# Tuning a nanobody against EthD

The target is EthD, a protein from Gammaproteobacteria whose family is named for ethyl tert-butyl ether degradation.

Target sequence: MVYARTAFFQGTLTAPERQEFQDYMRAEVVPILQTFPGMQTLQLNFPEVIDPAGPQDLLLMMQHTYADQAAMDAALASERRTLSMHATNKILDKLAILVYHVNFQREALEPSLAK

Starting nanobody (VHH): QVQLVESGGGSVQAGGSLRLSCAASGVTGSIFGMGWFRQAPGKQREFVAAILGPRGNTYYADSVKGRFTITRDNAKNTMYLQMDSLKPEDTAVYYCNALIQLGPNRYEDYWGQGTQVTVSS

The predicted pose of the binder on its target:
């Protein structure tokens, strides 16, 4: 079963600050994340429209996936995770952004081709 | 075979300075980044400083910000850690780490043997 580690970034930013955050994540953090052992996919999801009941301060949902729990646990125990945390914290501290993580068991269900 | 050789450790009184060096040899890929970690007796290894990524940005643990400076000489594959205003709490074995890209999706960590830094009050 595929496992996904997901980071939710929250904060109230001006338009220039939001651009600064997005540019930093793409340029500085993503390259470090791409070095993680066993990572299958890495996705950055920038909110465009948030329904009124949703978290209006959501800035980014970042997700990376692994073939199983053991692969995910190994990646998260690596020094590369520590390095990515320090790189990410630099922008979070500068812009007063909060982050939390959720580890998911992911079920990817395809549309039925025959019924 | 990749080898990392640390040098510059030693003993110094509080308020003093030391400069650590880490030379990488046998590198067949590209160095994505280099850094320093330290481990005091009875404690977990902790991050100190690193130079990472395509632009070579620097990162520091909060406990060393403003006192330590990491630099890199790309021509020599050598990283330096200038440690100023040293405190007894900085006493540890300091380990050099290099993250080397060996292929498009293949990265490996390499570690030095460690060098002792002792700061006496």
């Amino acid at each position: 079963m595929v496992y996904a580690r997901t980071a939710f970034f929250q904060g109230t930013l001006t338009a220039p600050e939001r651009q600064e955050f997005q540019d930093y994540m793409r340029a500085e953090v993503v390259p470090i994340l791409q070095t993680f052992p066993g990572m299958q996919t890495l996705q950055l999801n920038f909110p465009e429209v948030i329904d009124p009941a949703g978290p209006q301060d959501l800035l980014l949902m970042m997700q990376h996936t692994y073939a199983d729990q053991a692969a995910m646990d190994a990646a998260l125990a690596s020094e590369r995770r520590t390095l990515s945390m320090h790189a990410t914290n630099k922008i979070l501290d500068k812009l007063a952004i909060l982050v939390y993580h959720v580890n998911f068991q992911r079920e990817a269900l395809e549309p039925s081709l025959a019924k | 075979q990749v080898q990392l050789v640390e040098s510059g450790g030693g003993s110094v009184q509080a308020g003093g300075s030391l400069r650590l060096s880490c030379a990488a040899s046998g590198v067949t890929g590209s160095i994505f980044g280099m850094g320093w970690f330290r481990q005091a007796p009875g404690k977990q290894r902790e991050f100190v400083a690193a130079i990472l990524g395509p632009r070579g940005n620097t990162y520091y643990a909060d406990s060393v910000k403003g006192r330590f400076t990491i630099t890199r000489d790309n021509a020599k594959n050598t990283m330096y850690l200038q440690m100023d205003s040293l405190k007894p709490e900085d006493t540890a074995v300091y380990y050099c780490n290099a993250l080397i890209q060996l292929g498009p999706n293949r990265y490996e960590d390499y570690w030095g043997q460690g060098t002792q830094v002792t700061v006496s009050s």

The site is a helical surface formed by two stretches of the target, D23 to T35 and E79 to K90, where charged and hydrophobic side chains lie close together. Numbering runs sequentially along each chain and follows no antibody scheme.

None of these binders has been made or tested; all structures and binding effects are predictions. Each mutant is built on the best nanobody so far, the incumbent, and compared with it. The first incumbent, the starting design, has no reliably modeled position on EthD.

## L52→M and Y59→H

With these two CDR2 mutations, the binder is expected to bind less tightly. A branched side chain becomes a flexible one and an aromatic ring shrinks, but the docking stays uncertain, and neither change can be singled out.

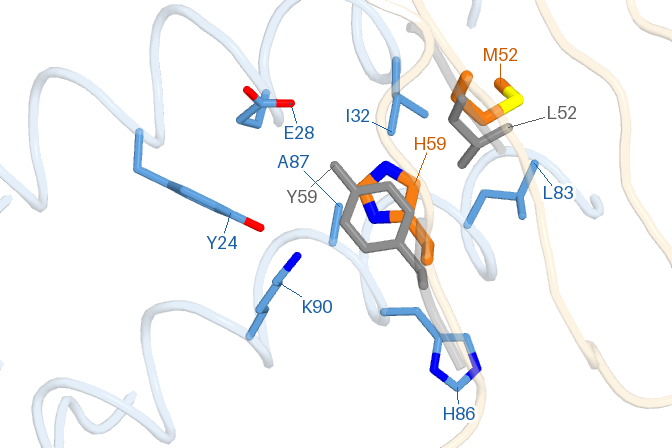
L52→M and Y59→H, with old side chains in gray, new ones in orange, and target residues including E28, L83 and H86 in blue. Dashes in these pictures mark polar contacts in a single prediction; a bond that most other predictions lack is treated as absent in the text.

## N57→R

This mutant is predicted to bind more loosely than the incumbent. Arginine adds length and positive charge to CDR2, but there are no trustworthy contacts to explain the result.

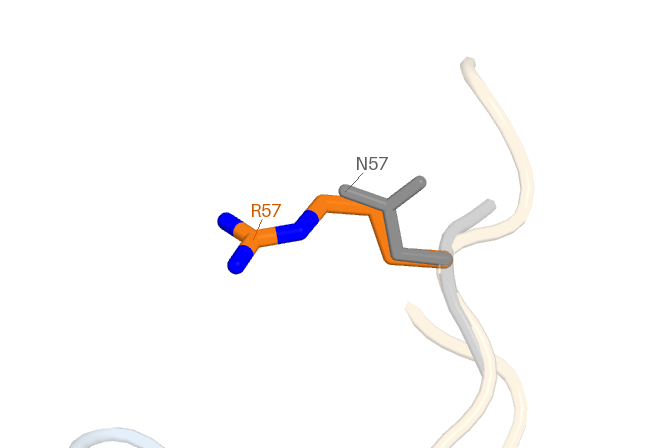
N57→R, with the old binder laid onto the new pose and no target residue close enough to draw.

## G29→F and T58→K

As a result of this pair, predicted affinity decreases. CDR1 gains a ring and CDR2 a charge, yet the nanobody still finds no definite place on the target. Either mutation could be responsible.

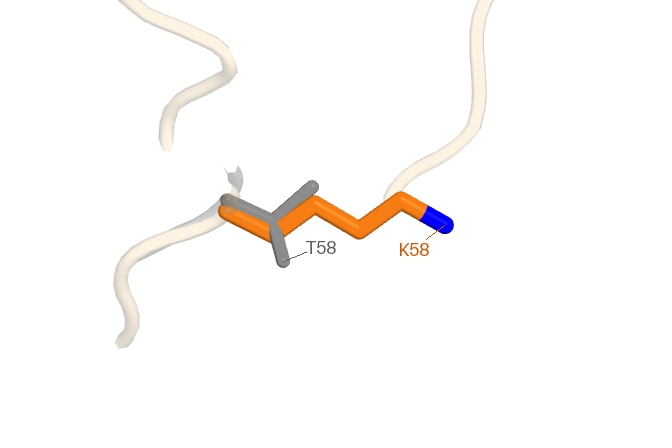
T58→K, with no target residue near enough to appear.

## L52→F

When L52→F is modeled, the complex is destabilized. This CDR2 side chain stays hydrophobic but grows bulkier, and the docking is too uncertain to show why that matters. The starting design remains the incumbent.

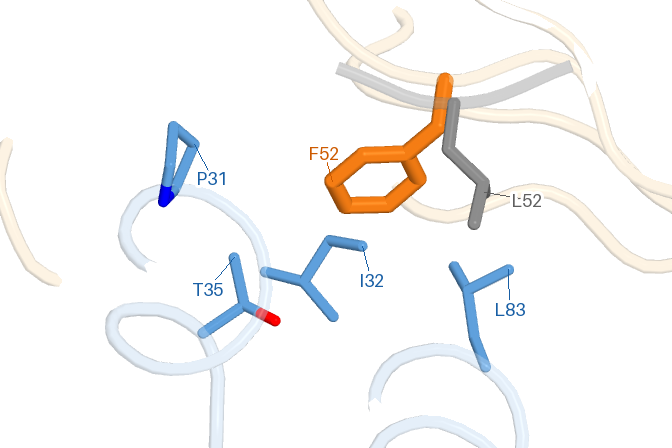
L52→F with target residues P31, I32, T35 and L83.

## Y59→H and Y107→M

The predicted grip of this double mutant tightens, and both mutations are carried forward. The nanobody now has a well-defined position. Its H59, in CDR2, rests against target H86, A87 and K90, while M107, in CDR3, lies on target P31 and T35.

Compact, polar histidine may suit the partly polar patch it meets, and flexible methionine may mold to the proline ring. Neither earns the credit alone, and Y59→H also appeared in an earlier losing pair.

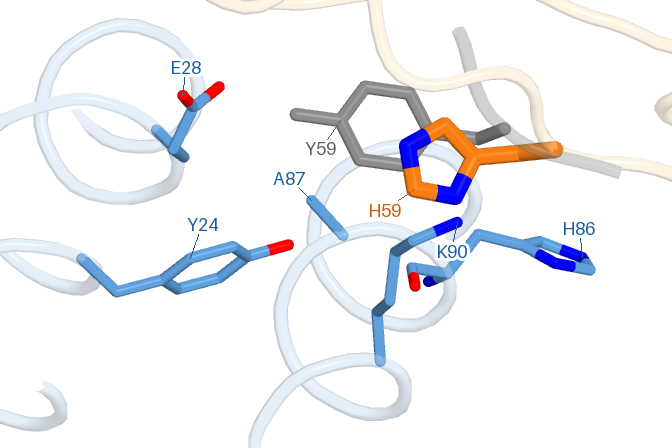
Y59→H with target residues including H86, A87 and K90.

## P54→A

With P54→A, the binder is expected to bind less tightly. The CDR2 proline sits against target A27 and E28, and with alanine the docking becomes uncertain again. Proline restricts the backbone, so it may shape the loop as well as supply contact surface.

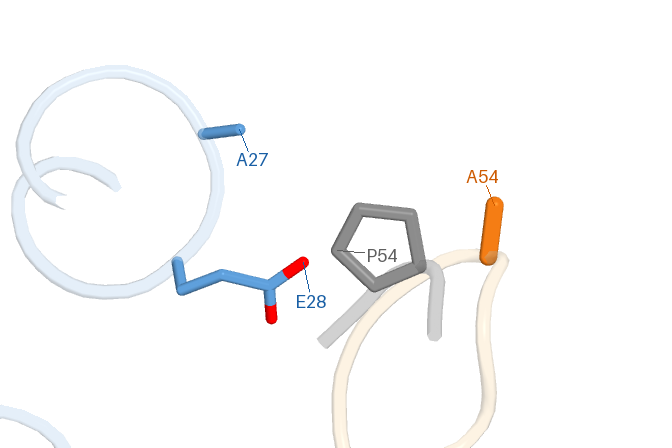
P54→A with target residues A27 and E28.

## P54→K

The lysine mutant is predicted to bind far more loosely than the incumbent. A positive charge might seem a natural partner for target E28, but proline's contact with that residue and A27 gives way to an unresolved complex. Together with the alanine result, this suggests that the ring itself matters.

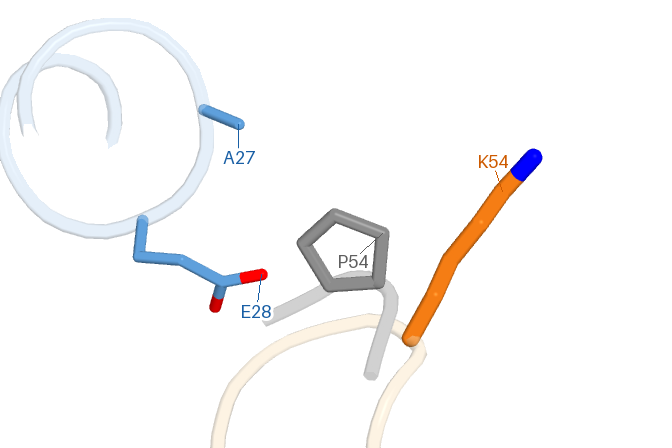
P54→K with target residues A27 and E28.

## L52→F on the Y59→H, Y107→M background

As a result of L52→F, computed affinity falls sharply. Binder L52 now meets target L83 in a hydrophobic pairing, whereas the phenylalanine mutant cannot be placed reliably. A broad, rigid ring probably fits this space less well than leucine does.

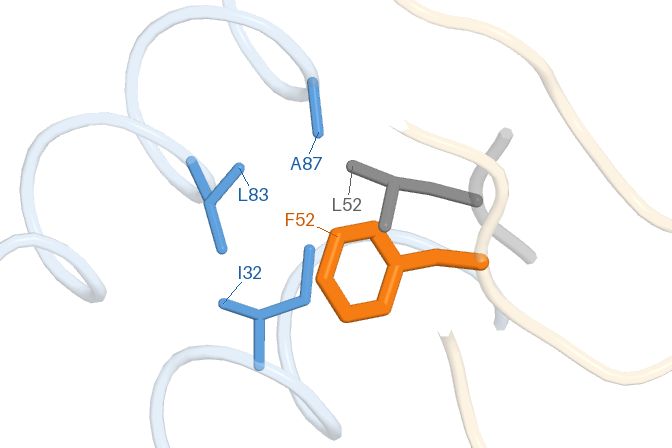
L52→F with target residues I32, L83 and A87.

## F32→Y

When F32→Y is modeled, the complex is strongly destabilized. In CDR1, F32 nestles against target E28, P31 and I32, and adding just a hydroxyl leaves no dependable binding arrangement. That group may lack room, or be buried without a hydrogen-bond partner.

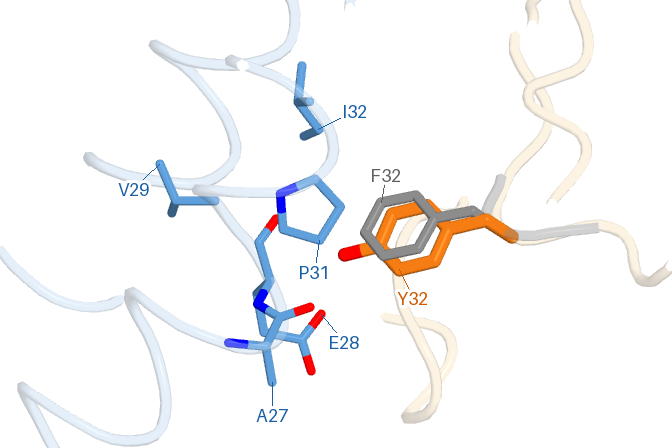
F32→Y laid onto the earlier design's pose, with target residues including E28, P31 and I32.

## G53→Y

The predicted grip of the G53→Y mutant loosens greatly. This CDR2 glycine only grazes target E28, yet tyrosine unsettles the whole docking. Lying between binder L52 and P54, the position may need glycine's small size or its unusual backbone freedom.

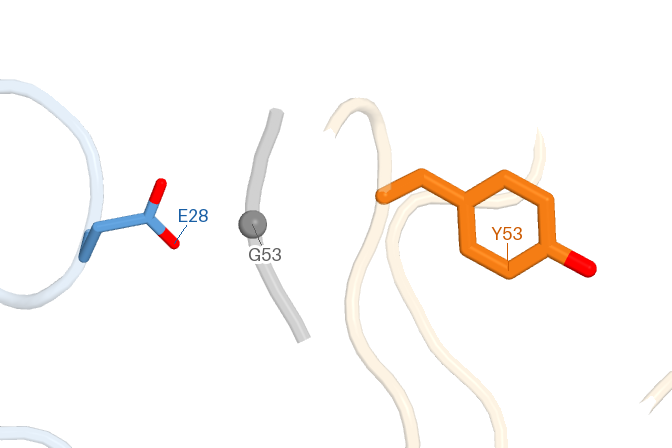
G53→Y with target residue E28.

## D109→S

With D109→S, the binder is expected to bind more tightly, making this the new incumbent. The CDR3 aspartate forms a salt bridge with target R80. Serine gives that up but stays against R80 and hydrogen-bonds to target E79. A salt bridge between binder R45 and target E79 also disappears.

Losing salt bridges need not be costly, since charged groups must shed water to form them. Aspartate may also repel E79, whereas neutral serine can sit comfortably beside both target charges.

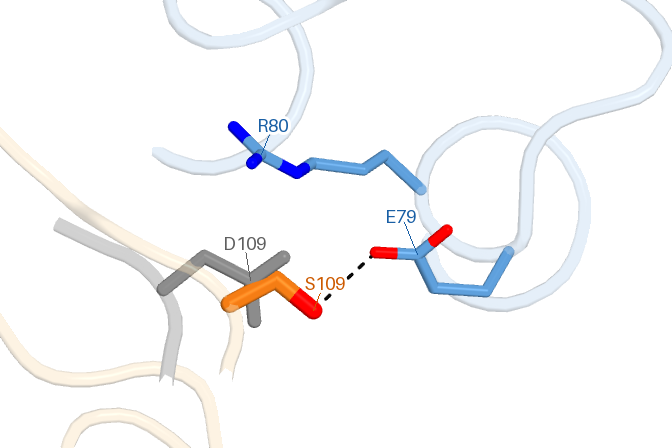
D109→S with target residues E79 and R80.

## E108→N

This mutant is predicted to bind more tightly than the incumbent and takes its place. The CDR3 glutamate only brushes target R80, and asparagine makes no lasting contact, so the contacts do not explain the gain. Less negative charge in the neighborhood of target E79 is one possible reason.

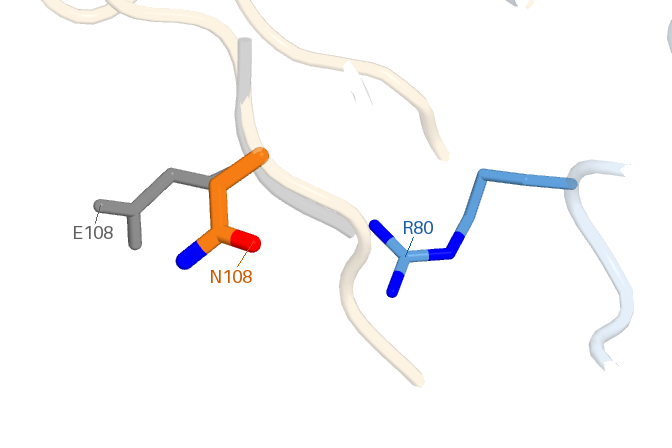
E108→N with target residue R80.

## F32→Y with D109→S and E108→N in place

As a result of F32→Y, predicted affinity again drops steeply. Phenylalanine's fit against target E28, P31 and I32 is once more replaced by uncertain docking. The changes in CDR3 apparently do nothing to accommodate a hydroxyl here in CDR1.

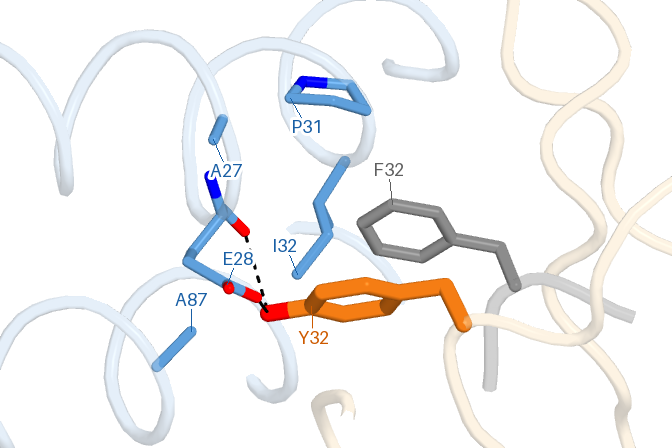
F32→Y with target residues including E28, P31, I32 and A87.

## N97→G

When N97→G is modeled, the complex is greatly destabilized. At the base of CDR3, asparagine lightly touches target E79 and L83, while glycine keeps no stable contact.

Elsewhere, binder S109 switches its hydrogen bond from target E79 to R80, binder R45 regains its salt bridge to E79, and binder R55 leaves target Y24. Such scattered changes suggest that N97 helps position the loop, which glycine may make too flexible.

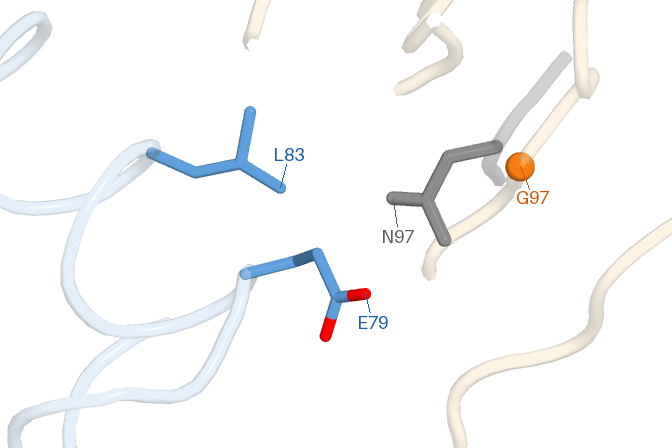
N97→G with target residues E79 and L83.

## R55→Y

The modeled grip of the R55→Y mutant loosens. This CDR2 arginine lies against target Y24 and E28, holding the latter through a salt bridge and a backbone hydrogen bond. Uncharged tyrosine merely skims target A27 and E28.

Binder P54 also slips off target E28, and binder S109 off target R80. New contacts, including hydrogen bonds from binder N57 to target E28 and binder M107 to target R80, seem unable to compensate.

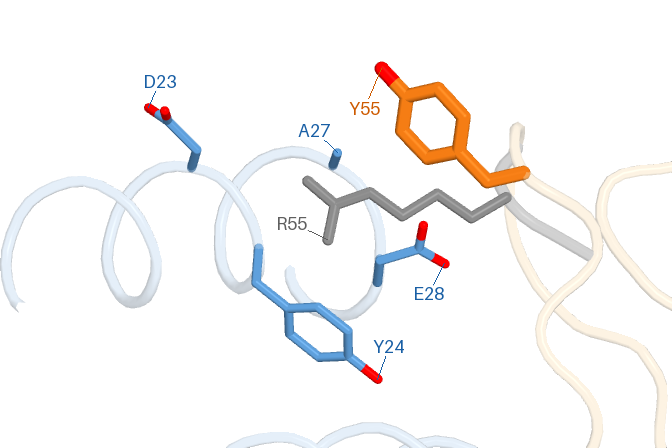
R55→Y with target residues D23, Y24, A27 and E28.

## G29→F

With G29→F alone, the binder is expected to bind more tightly, and the mutation is kept. Neither residue at this CDR1 position touches the target consistently, so any explanation is indirect. Replacing glycine may steady the loop that carries binder F32. The earlier loss alongside T58→K, on a different background, was a poor guide to this mutation's own effect here.

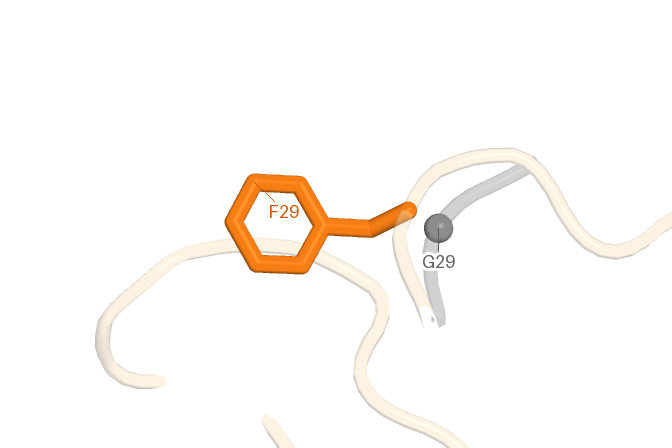
G29→F, with no target residue close enough to show.

## R55→Y and L99→T

This double mutant is predicted to bind far more loosely than the incumbent. Tyrosine again forfeits arginine's hold on target Y24 and E28. In CDR3, L99 spans target I32, R80 and L83, and the smaller, polar threonine trades that packing for a hydrogen bond to R80.

Binder M107 also loses target T35, and binder S109 its hydrogen bond to target E79. Lost hydrophobic contact plausibly adds to the cost of R55→Y, though L99→T is not isolated here.

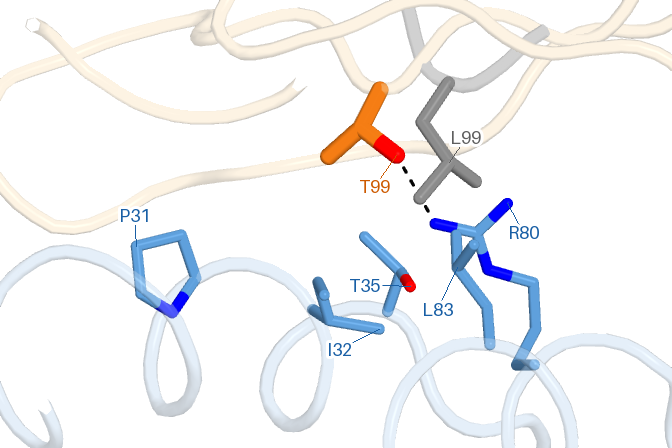
L99→T with target residues including I32, R80 and L83.

## H59→A

As a result of H59→A, predicted affinity decreases sharply. In the incumbent, this CDR2 histidine leans on target H86 and K90 and hydrogen-bonds to the H86 backbone. Alanine still touches H86 but has neither the reach nor the polar atoms for the rest, which probably explains the loss. Binder P54 and L99 also lose contact with target A27 and R80, respectively.

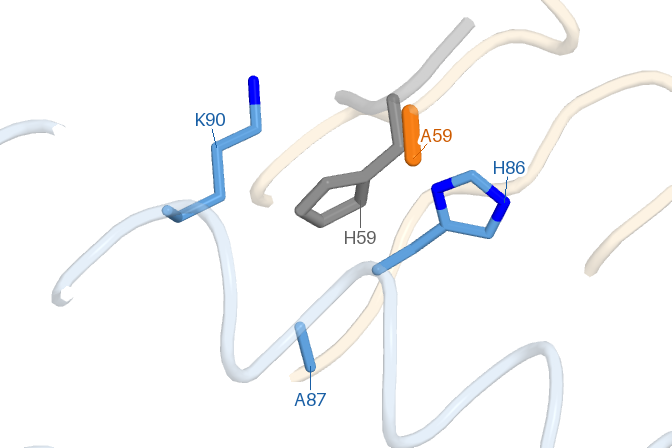
H59→A with target residues H86, A87 and K90.

## N97→Y

When N97→Y is modeled, the complex is strongly destabilized. Tyrosine makes fuller contact with target L83 than the CDR3 asparagine does, but binder R55 loses target Y24, binder L99 loses target R80, and binder S109 no longer hydrogen-bonds to target E79. Since glycine also fares badly, asparagine's intermediate size may be what keeps the surrounding interface aligned.

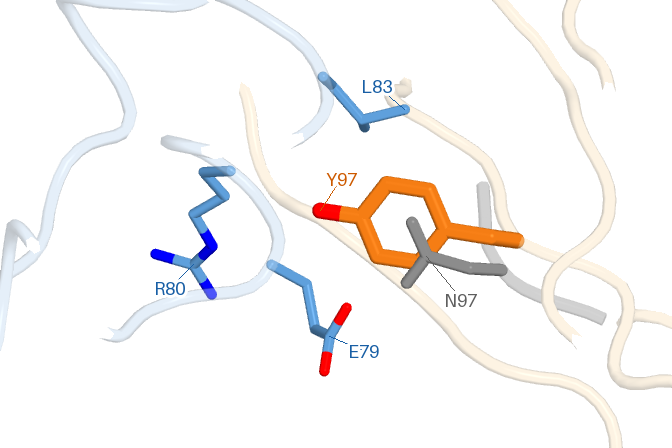
N97→Y with target residues E79, R80 and L83.

## The final design: G29→F, Y59→H, Y107→M, E108→N and D109→S

The best design carries these five mutations. It has a confidently modeled interface and is predicted to bind far better than the starting nanobody.

Final sequence: QVQLVESGGGSVQAGGSLRLSCAASGVTFSIFGMGWFRQAPGKQREFVAAILGPRGNTHYADSVKGRFTITRDNAKNTMYLQMDSLKPEDTAVYYCNALIQLGPNRMNSYWGQGTQVTVSS

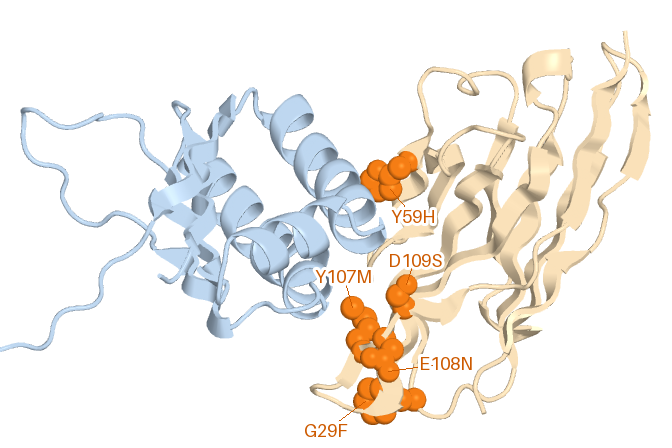
The final complex, with the target in pale blue, the binder in pale orange and side chains that differ from the start as orange spheres.

## What EthD wants from a binder

The predictions favor a closely fitted hydrophobic center. Binder F32 covers target P31 and I32, binder L52 and L99 meet target L83, and binder M107 lies over target P31 and T35. The nanobody's framework aromatics F37, F47 and W111 add contact across target E79, T82, L83 and H86, although no mutant probes them.

Around that center, they favor specific polar partners: arginine at binder position 55 for target Y24 and E28, and histidine at 59 for target H86 and K90. Binder N57 and T58 also engage that lysine. Near target E79 and R80, neutral asparagine and serine at binder positions 108 and 109 are preferred to acidic residues.

Loop shape appears to matter too. The models favor the binder's G53, P54, N97 and F29, even though only the proline makes substantial contact. They argue against enlarging binder positions 52, 53 or 97 to an aromatic ring, adding a hydroxyl to F32, replacing P54 or R55, and trimming H59 or N97.